An arginine-rich surface poses an awkward chemical problem: a binder must accommodate long, positively charged side chains while also fitting the nonpolar patches and exposed backbone between them. Such was the site on this target, a GIY-YIG nuclease family protein from Rhodobacterales. All structures and binding effects here came from computer models and their evaluation, not from experiment.

The target sequence: MALIGADPDHRHYGLFQLPCGHIIRRQYLRVERAAAGKHALGCEACREARYAEEAEVQGWTLEGPDTVGRPGYRSYRHRCGHLQNVSVGNMKHGDVDCSGCGQSWSSKPSFIYLFHIDLPTGPILKLGYSSNPRRRLRQQLGIAKTVSTRILRTVAMPTGHTAQCEEKAMHSYMSRMHPEMIVPKTVYGDAINTRTEIYSPAAQAILSAQLDDIAARVPDPDDPDDAPDDTSD

The starting design, a helical minibinder of 74 residues: GDPNAGLSLEEQEIIYKEGLELMYELWLLYEYSLDGEERKEAFRIYNKALAAVDAENYAALYAVFPEQIKVINQ

The two are predicted to dock like this:
Amino acid sequence: MALIGADPDHRHYGLFQLPCGHIIRRQYLRVERAAAGKHALGCEACREARYAEEAEVQGWTLEGPDTVGRPGYRSYRHRCGHLQNVSVGNMKHGDVDCSGCGQSWSSKPSFIYLFHIDLPTGPILKLGYSSNPRRRLRQQLGIAKTVSTRILRTVAMPTGHTAQCEEKAMHSYMSRMHPEMIVPKTVYGDAINTRTEIYSPAAQAILSAQLDDIAARVPDPDDPDDAPDDTSD
Amino acid sequence: GDPNAGLSLEEQEIIYKEGLELMYELWLLYEYSLDGEERKEAFRIYNKALAAVDAENYAALYAVFPEQIKVINQ
């Protein structure tokens, strides 16, 4: 660590170059305490890089400082485009919901699921991701209890982020290559509480093959029942 | 009433700016001190200041740092 010069705005501060190559501004007293073994000095640039990585794990992008100036907060952008101030601790632990779209992004294990649902208008397949596929099917899709349902497949994913990425890639592929297999909202209406990723049963083999490819790249799960809820729509 | 009624707008701005700088120094103590009791105390004071900032209560923020914030040199 090398002193570069004094801070021109405050006589108790100096500018120091760290072994990582970054320059930090610190009180001289704090540097003395670090030499005495009472403090780490830390690097702000490396800290911001760490915060950016922690946000990416949660599906957010670090955009800059807190708009109010709070030291423990940053401004983050959700994948939906919404900008939000979040404490760095909450972001690290995934204790954040997007106030723009209402969806939660999590670093916790998650699952890509494929459901078969016998709606009154005909059978459909629902592709999505969730931390708890059985709870998603039984409680969150709004399906009448008289409607027959079953889980065709789940694929364990290391995080909700990776589950969302793969699930969106599957939908993108289906939209491009097999648009005729996508069931529009006008067909299923309010019978299921979801906006997208509804397919005809004819898509089952294609979707299953894509799920097999994903599973080959990640470990298969144990039972998903105990995970906190996280939903794709 | 208004918790800031006894403060001019200039005084509120000084308290706010200096309070945020002191909160930054407390955050550095919390992040980098090797003394667990020092980190705990720094975080406690930081959170008192944070609550005042979130409430826009500059009298309360000044009260967290009464000897460190110099409200307009009188």

## Step 1: Position 25

E25R, in the binder's first helix, sharply decreased predicted affinity. The glutamate had hydrogen-bonded to target Y13 and formed a salt bridge with target R30. The variant could not be placed reliably, perhaps because attraction had become repulsion.

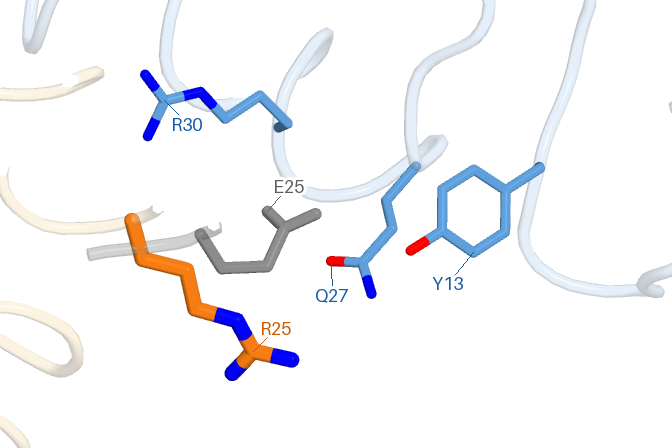
E25R beside target Y13, Q27 and R30, with the old side chain gray, the new one orange and the target blue. Throughout, dashed lines are the polar contacts of just the one model drawn; a bond that most other predictions lack is treated as absent in the text.

## Step 2: Position 20

With L20V, predicted affinity fell steeply. This first-helix leucine had rested against target G69. Shorter, β-branched valine may have reached less well or strained the helix, but no dependable pose emerged to tell.

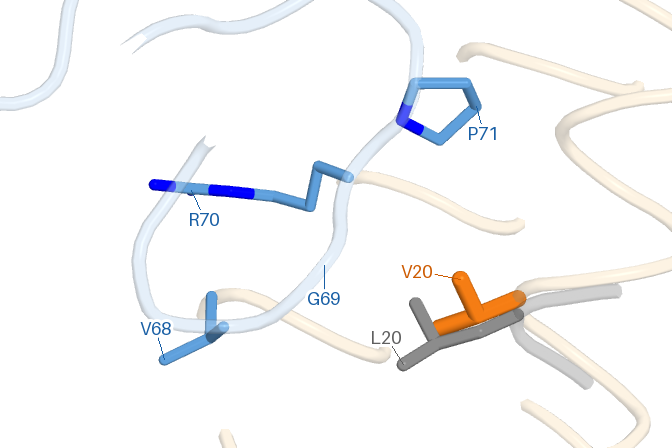
L20V near target V68, G69, R70 and P71.

## Step 3: Positions 20, 46 and 50

L20F/Y46T/L50F brought a large decrease in predicted affinity. Besides L20 on target G69, it replaced two second-helix residues: Y46, which touched target P71 and hydrogen-bonded to the G72 backbone, and L50, which lay against target R70 and Y73. The binding mode became uncertain, and no single mutation could be blamed.

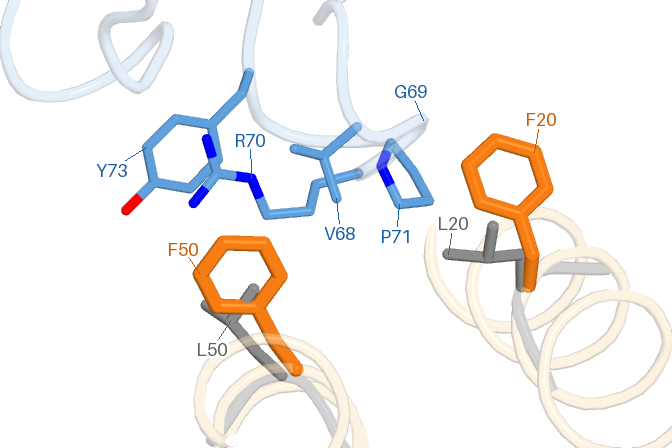
L20F and L50F overlaid on the earlier pose, with target V68 to P71 and Y73.

## Step 4: Position 53

V53F increased predicted affinity and became the running best. In the second helix, valine had only grazed target V68 and R70, whereas phenylalanine packed against both. The larger ring probably buried more nonpolar surface, including the arginine's hydrocarbon stem. The gain came even though binder E25, L29 and E38 lost contacts with target Y13, R30 and R33, respectively.

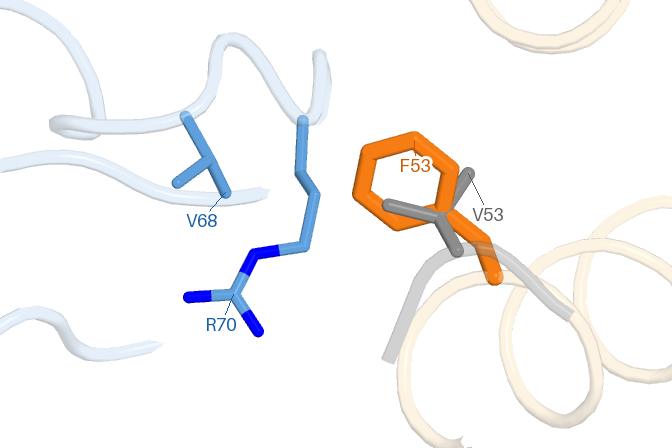
V53F with target V68 and R70.

## Step 5: Positions 25, 38 and 74

Predicted affinity dropped sharply with E25I/E38D/Q74R. Binder E25 had paired with target R30, E38 had hydrogen-bonded to target H39, and the terminal Q74 had brushed target R33. Removing an acid and adding a base plausibly suited these arginines poorly, though the model gave no trustworthy arrangement.

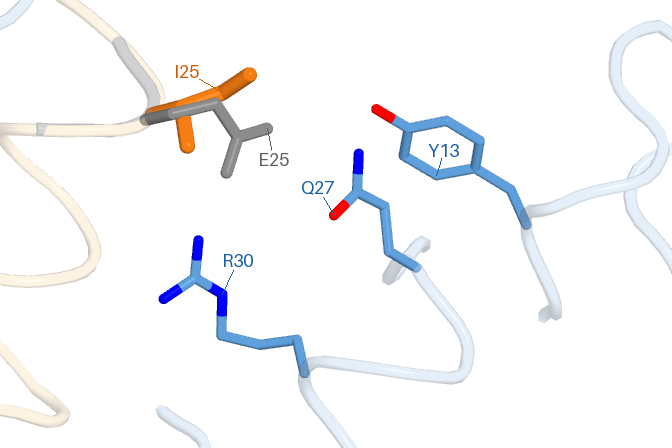
E25I overlaid on the earlier pose, with target Y13, Q27 and R30.

## Step 6: Positions 30, 32 and 34

Y30H/Y32D/L34K raised predicted affinity, and all three mutations were carried forward. Near the end of the first helix, D32 kept the tyrosine's backbone hydrogen bond and packing with target A40, while adding salt bridges to target R26 and R47 and a hydrogen bond to the G42 backbone. In the following loop, K34 preserved the leucine's backbone bond to target K38 and its packing on K38 and H39. Binder position 30 made no steady contact either way.

Elsewhere, binder E25 regained its bond to target Y13 and L28 settled against target R26, while E31 lost a bond to target Y51. The aspartate was the likeliest source of the gain, but this step did not isolate it.

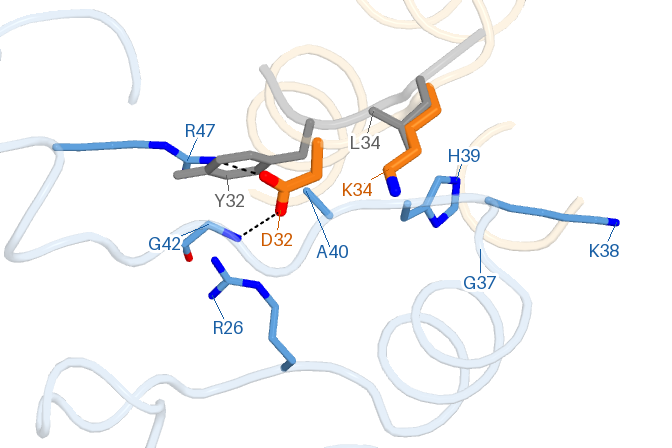
Y32D and L34K among target R26, K38, H39, A40, G42 and R47.

## Step 7: Position 16

Y16R left predicted affinity essentially unchanged and was not adopted. Both side chains can donate hydrogen bonds, and from the first helix each bonded to the backbone of target V68, which may explain the tie.

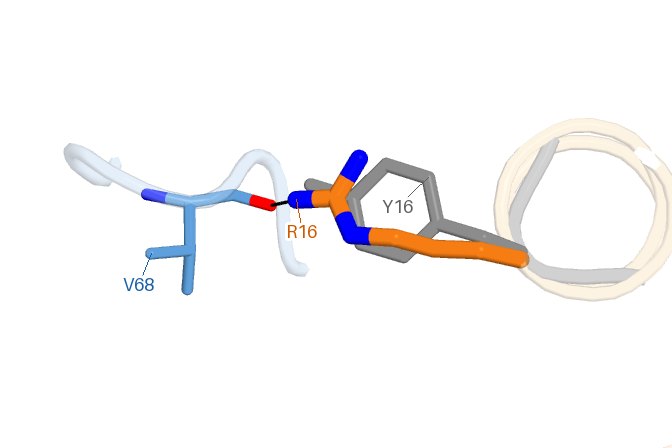
Y16R next to target V68.

## Step 8: Positions 31, 34 and 74

A large decrease in predicted affinity followed E31T/K34I/Q74W. Binder E31 had packed against target R47 and formed a salt bridge with it, K34 had held target K38 and H39, and Q74 had made a backbone hydrogen bond to target R33. Threonine cannot supply that salt bridge, but without a credible pose the cause remained open.

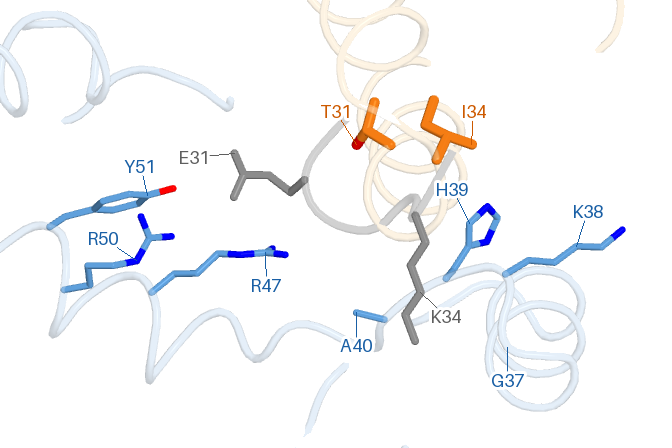
E31T and K34I overlaid on the earlier pose, with target K38, H39, R47, R50 and Y51.

## Step 9: Positions 25, 32 and 74

E25N/D32S/Q74D lowered predicted affinity greatly. Binder N25 lost the glutamate's hold on target Y13 and only skimmed Q27. S32 kept the contacts with target A40 and hydrogen-bonded to R30, but gave up the R26 and R47 salt bridges and the G42 bond. D74 lost contact with target R33. New contacts from binder L28 and E31 apparently could not compensate.

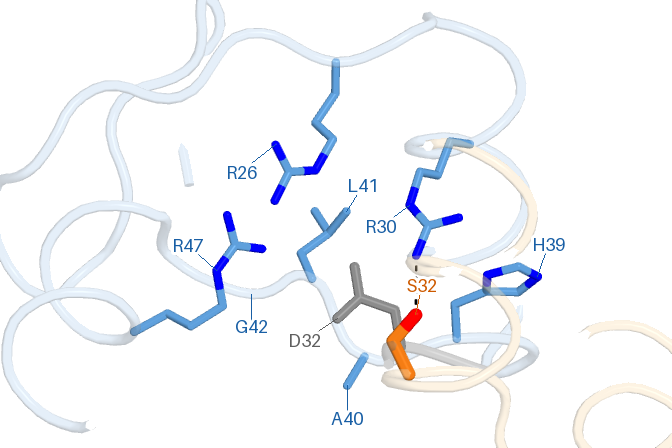
D32S with target R26, R30, A40, G42 and R47.

## Step 10: Positions 29, 53 and 73

For L29N/F53E/N73K, predicted affinity decreased steeply, and the pose became unreliable. Binder L29 had packed against target H39, F53 against target V68 and R70, and third-helix N73 had made a backbone hydrogen bond to target R33. Making two greasy residues polar may have cost more than a glutamate near R70 could repay.

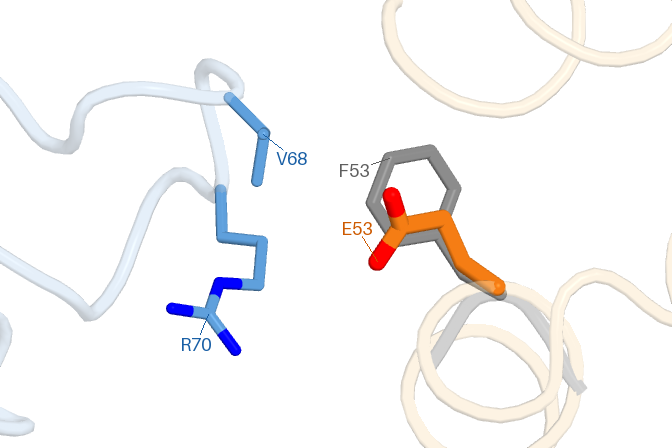
F53E overlaid on the earlier pose, with target V68 and R70.

## Step 11: Position 46

Y46M decreased predicted affinity. Methionine scarcely reached target P71 and had no hydroxyl for the G72 backbone. Binder Y16 and Q74 also lost their hydrogen bonds to the target. Tyrosine probably suited this spot by offering both a flat face for the proline and a polar tip.

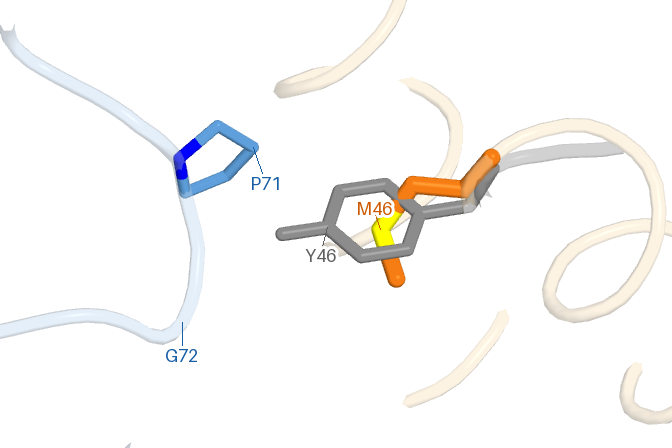
Y46M beside target P71 and G72.

## Step 12: Position 51

Predicted affinity held about level with A51K, and the running best stayed. Neither residue at this second-helix position made steady contact with the target.

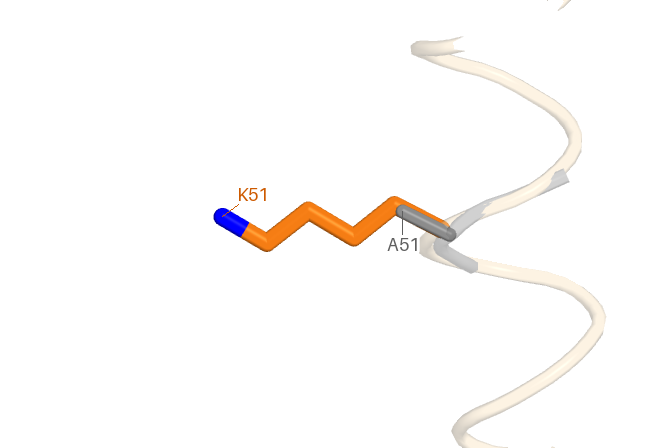
A51K, with no target residue close enough to draw.

## Step 13: Position 68

Q68M made no appreciable difference to predicted affinity and was set aside. In the binder's third helix, neither polar glutamine nor nonpolar methionine engaged the target consistently.

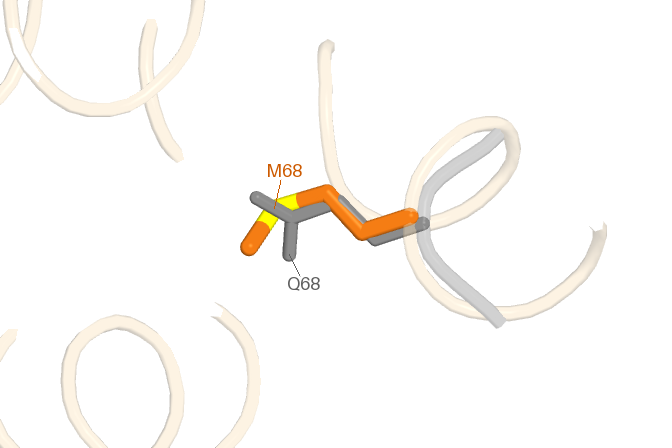
Q68M, with no target residue within drawing range.

## Step 14: Position 25

E25A reduced predicted affinity. The glutamate had hydrogen-bonded to target Y13 and packed against Y13 and Q27, while alanine made only a backbone hydrogen bond to target R30. Since this loss involved no added positive charge, the glutamate itself seemed to be contributing.

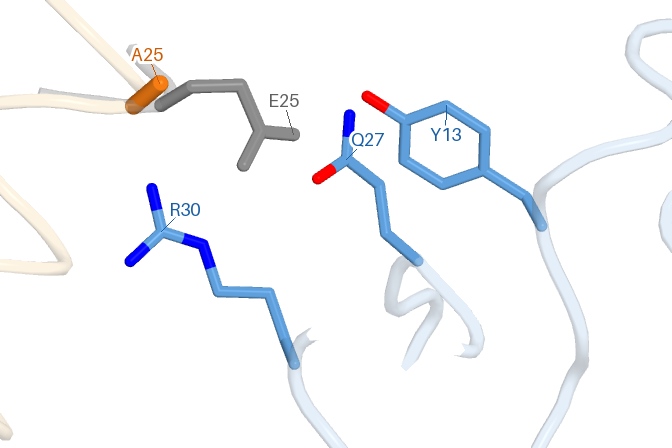
E25A with target Y13, Q27 and R30.

## Step 15: Positions 16, 18 and 71

Y16R/E18R/V71L increased predicted affinity, giving a new running best. Binder R16 retained the bond to the target V68 backbone, first-helix position 18 still had no steady contact, and third-helix position 71 still only grazed target R30. These contacts did not explain the gain. Y16R alone had been neutral, which pointed to the other mutations or to the combination.

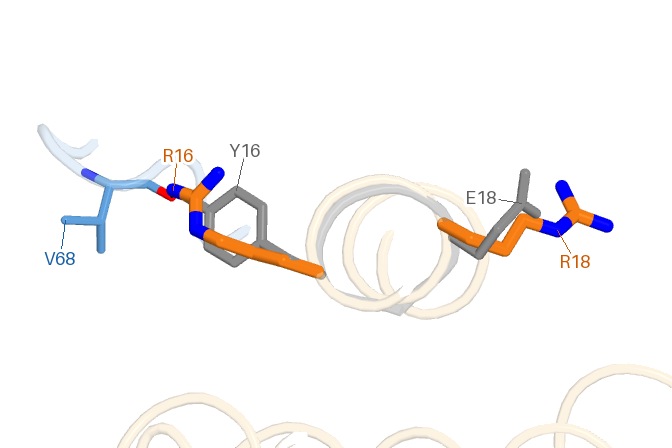
Y16R and E18R, with target V68.

## Step 16: Positions 25, 27 and 50

E25Y/W27Q/L50M caused a large fall in predicted affinity. Binder Y25 still packed against target Y13, but its hydrogen bond went to target R25 instead. First-helix W27 had spanned target P71, G72 and V88, whereas glutamine reached only P71. M50 lay against target R70 as leucine had. Binder N73 gained a bond to target Q27, and D32 lost its salt bridge to target R47. Losing the broad indole ring was one plausible cause among several.

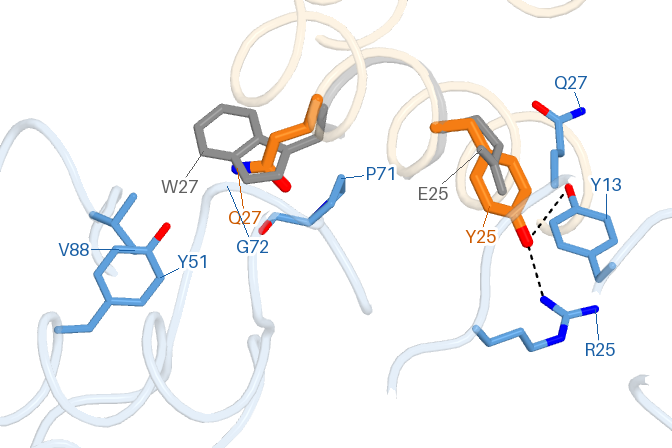
W27Q and E25Y with target Y13, R25, P71, G72 and V88.

## Step 17: Position 32

With D32Q, predicted affinity decreased. Glutamine kept the contacts with target A40 and touched L41, but lost the salt bridges to R26 and R47 and the bond to G42. Contacts shifted elsewhere too, including a restored salt bridge from binder E25 to target R30. This single mutation supported the inference that a short, acidic side chain fitted here better than a neutral one.

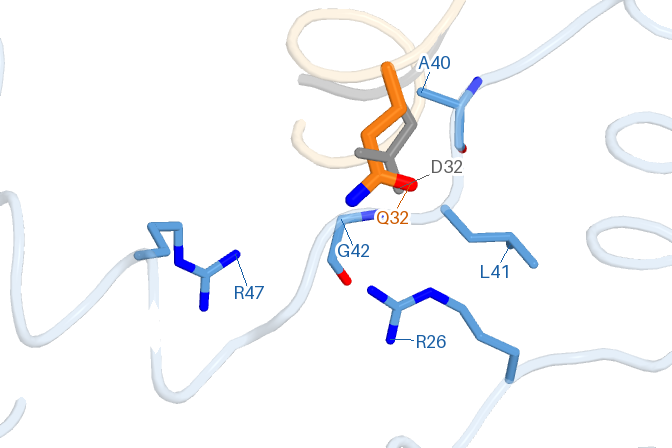
D32Q among target R26, A40, L41, G42 and R47.

## The resulting design

The best design overall came from step 15 and carried Y16R/E18R/Y30H/Y32D/L34K/V53F/V71L. Its predicted affinity was far higher than the starting design's, and its interface was modelled with confidence.

The final sequence: GDPNAGLSLEEQEIIRKRGLELMYELWLLHEDSKDGEERKEAFRIYNKALAAFDAENYAALYAVFPEQIKLINQ

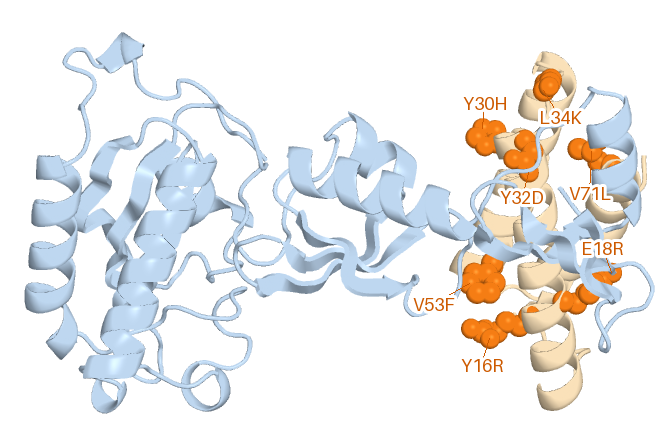
The final complex, with the target pale blue, the binder pale orange and side chains that differ from the start as orange spheres.

## What the target wants

The predictions favored acids facing the target's arginines: binder D32 between R26 and R47, E31 against R47 and R50, and D54, never varied, beside R70. They also favored glutamate at binder position 25, next to target Y13.

Around the target loop from V68 to G72, the preferred design offered large nonpolar and aromatic side chains. Single mutations supported binder L20, Y46 and F53, while the case for W27 and L50 rested mainly on their contacts. Binder M23 and Y24 completed the cover over target P71, with Y24 also bonding to target E44. Backbone hydrogen bonds from binder positions 32 and 34 held target A40 and K38. Binder position 16 accepted either tyrosine or arginine, and positions 51 and 68 tolerated the changes tried.

The predictions argued against reversing or removing the charge at binder position 25, neutralizing D32, shortening L20, or giving up the ring and hydroxyl of Y46.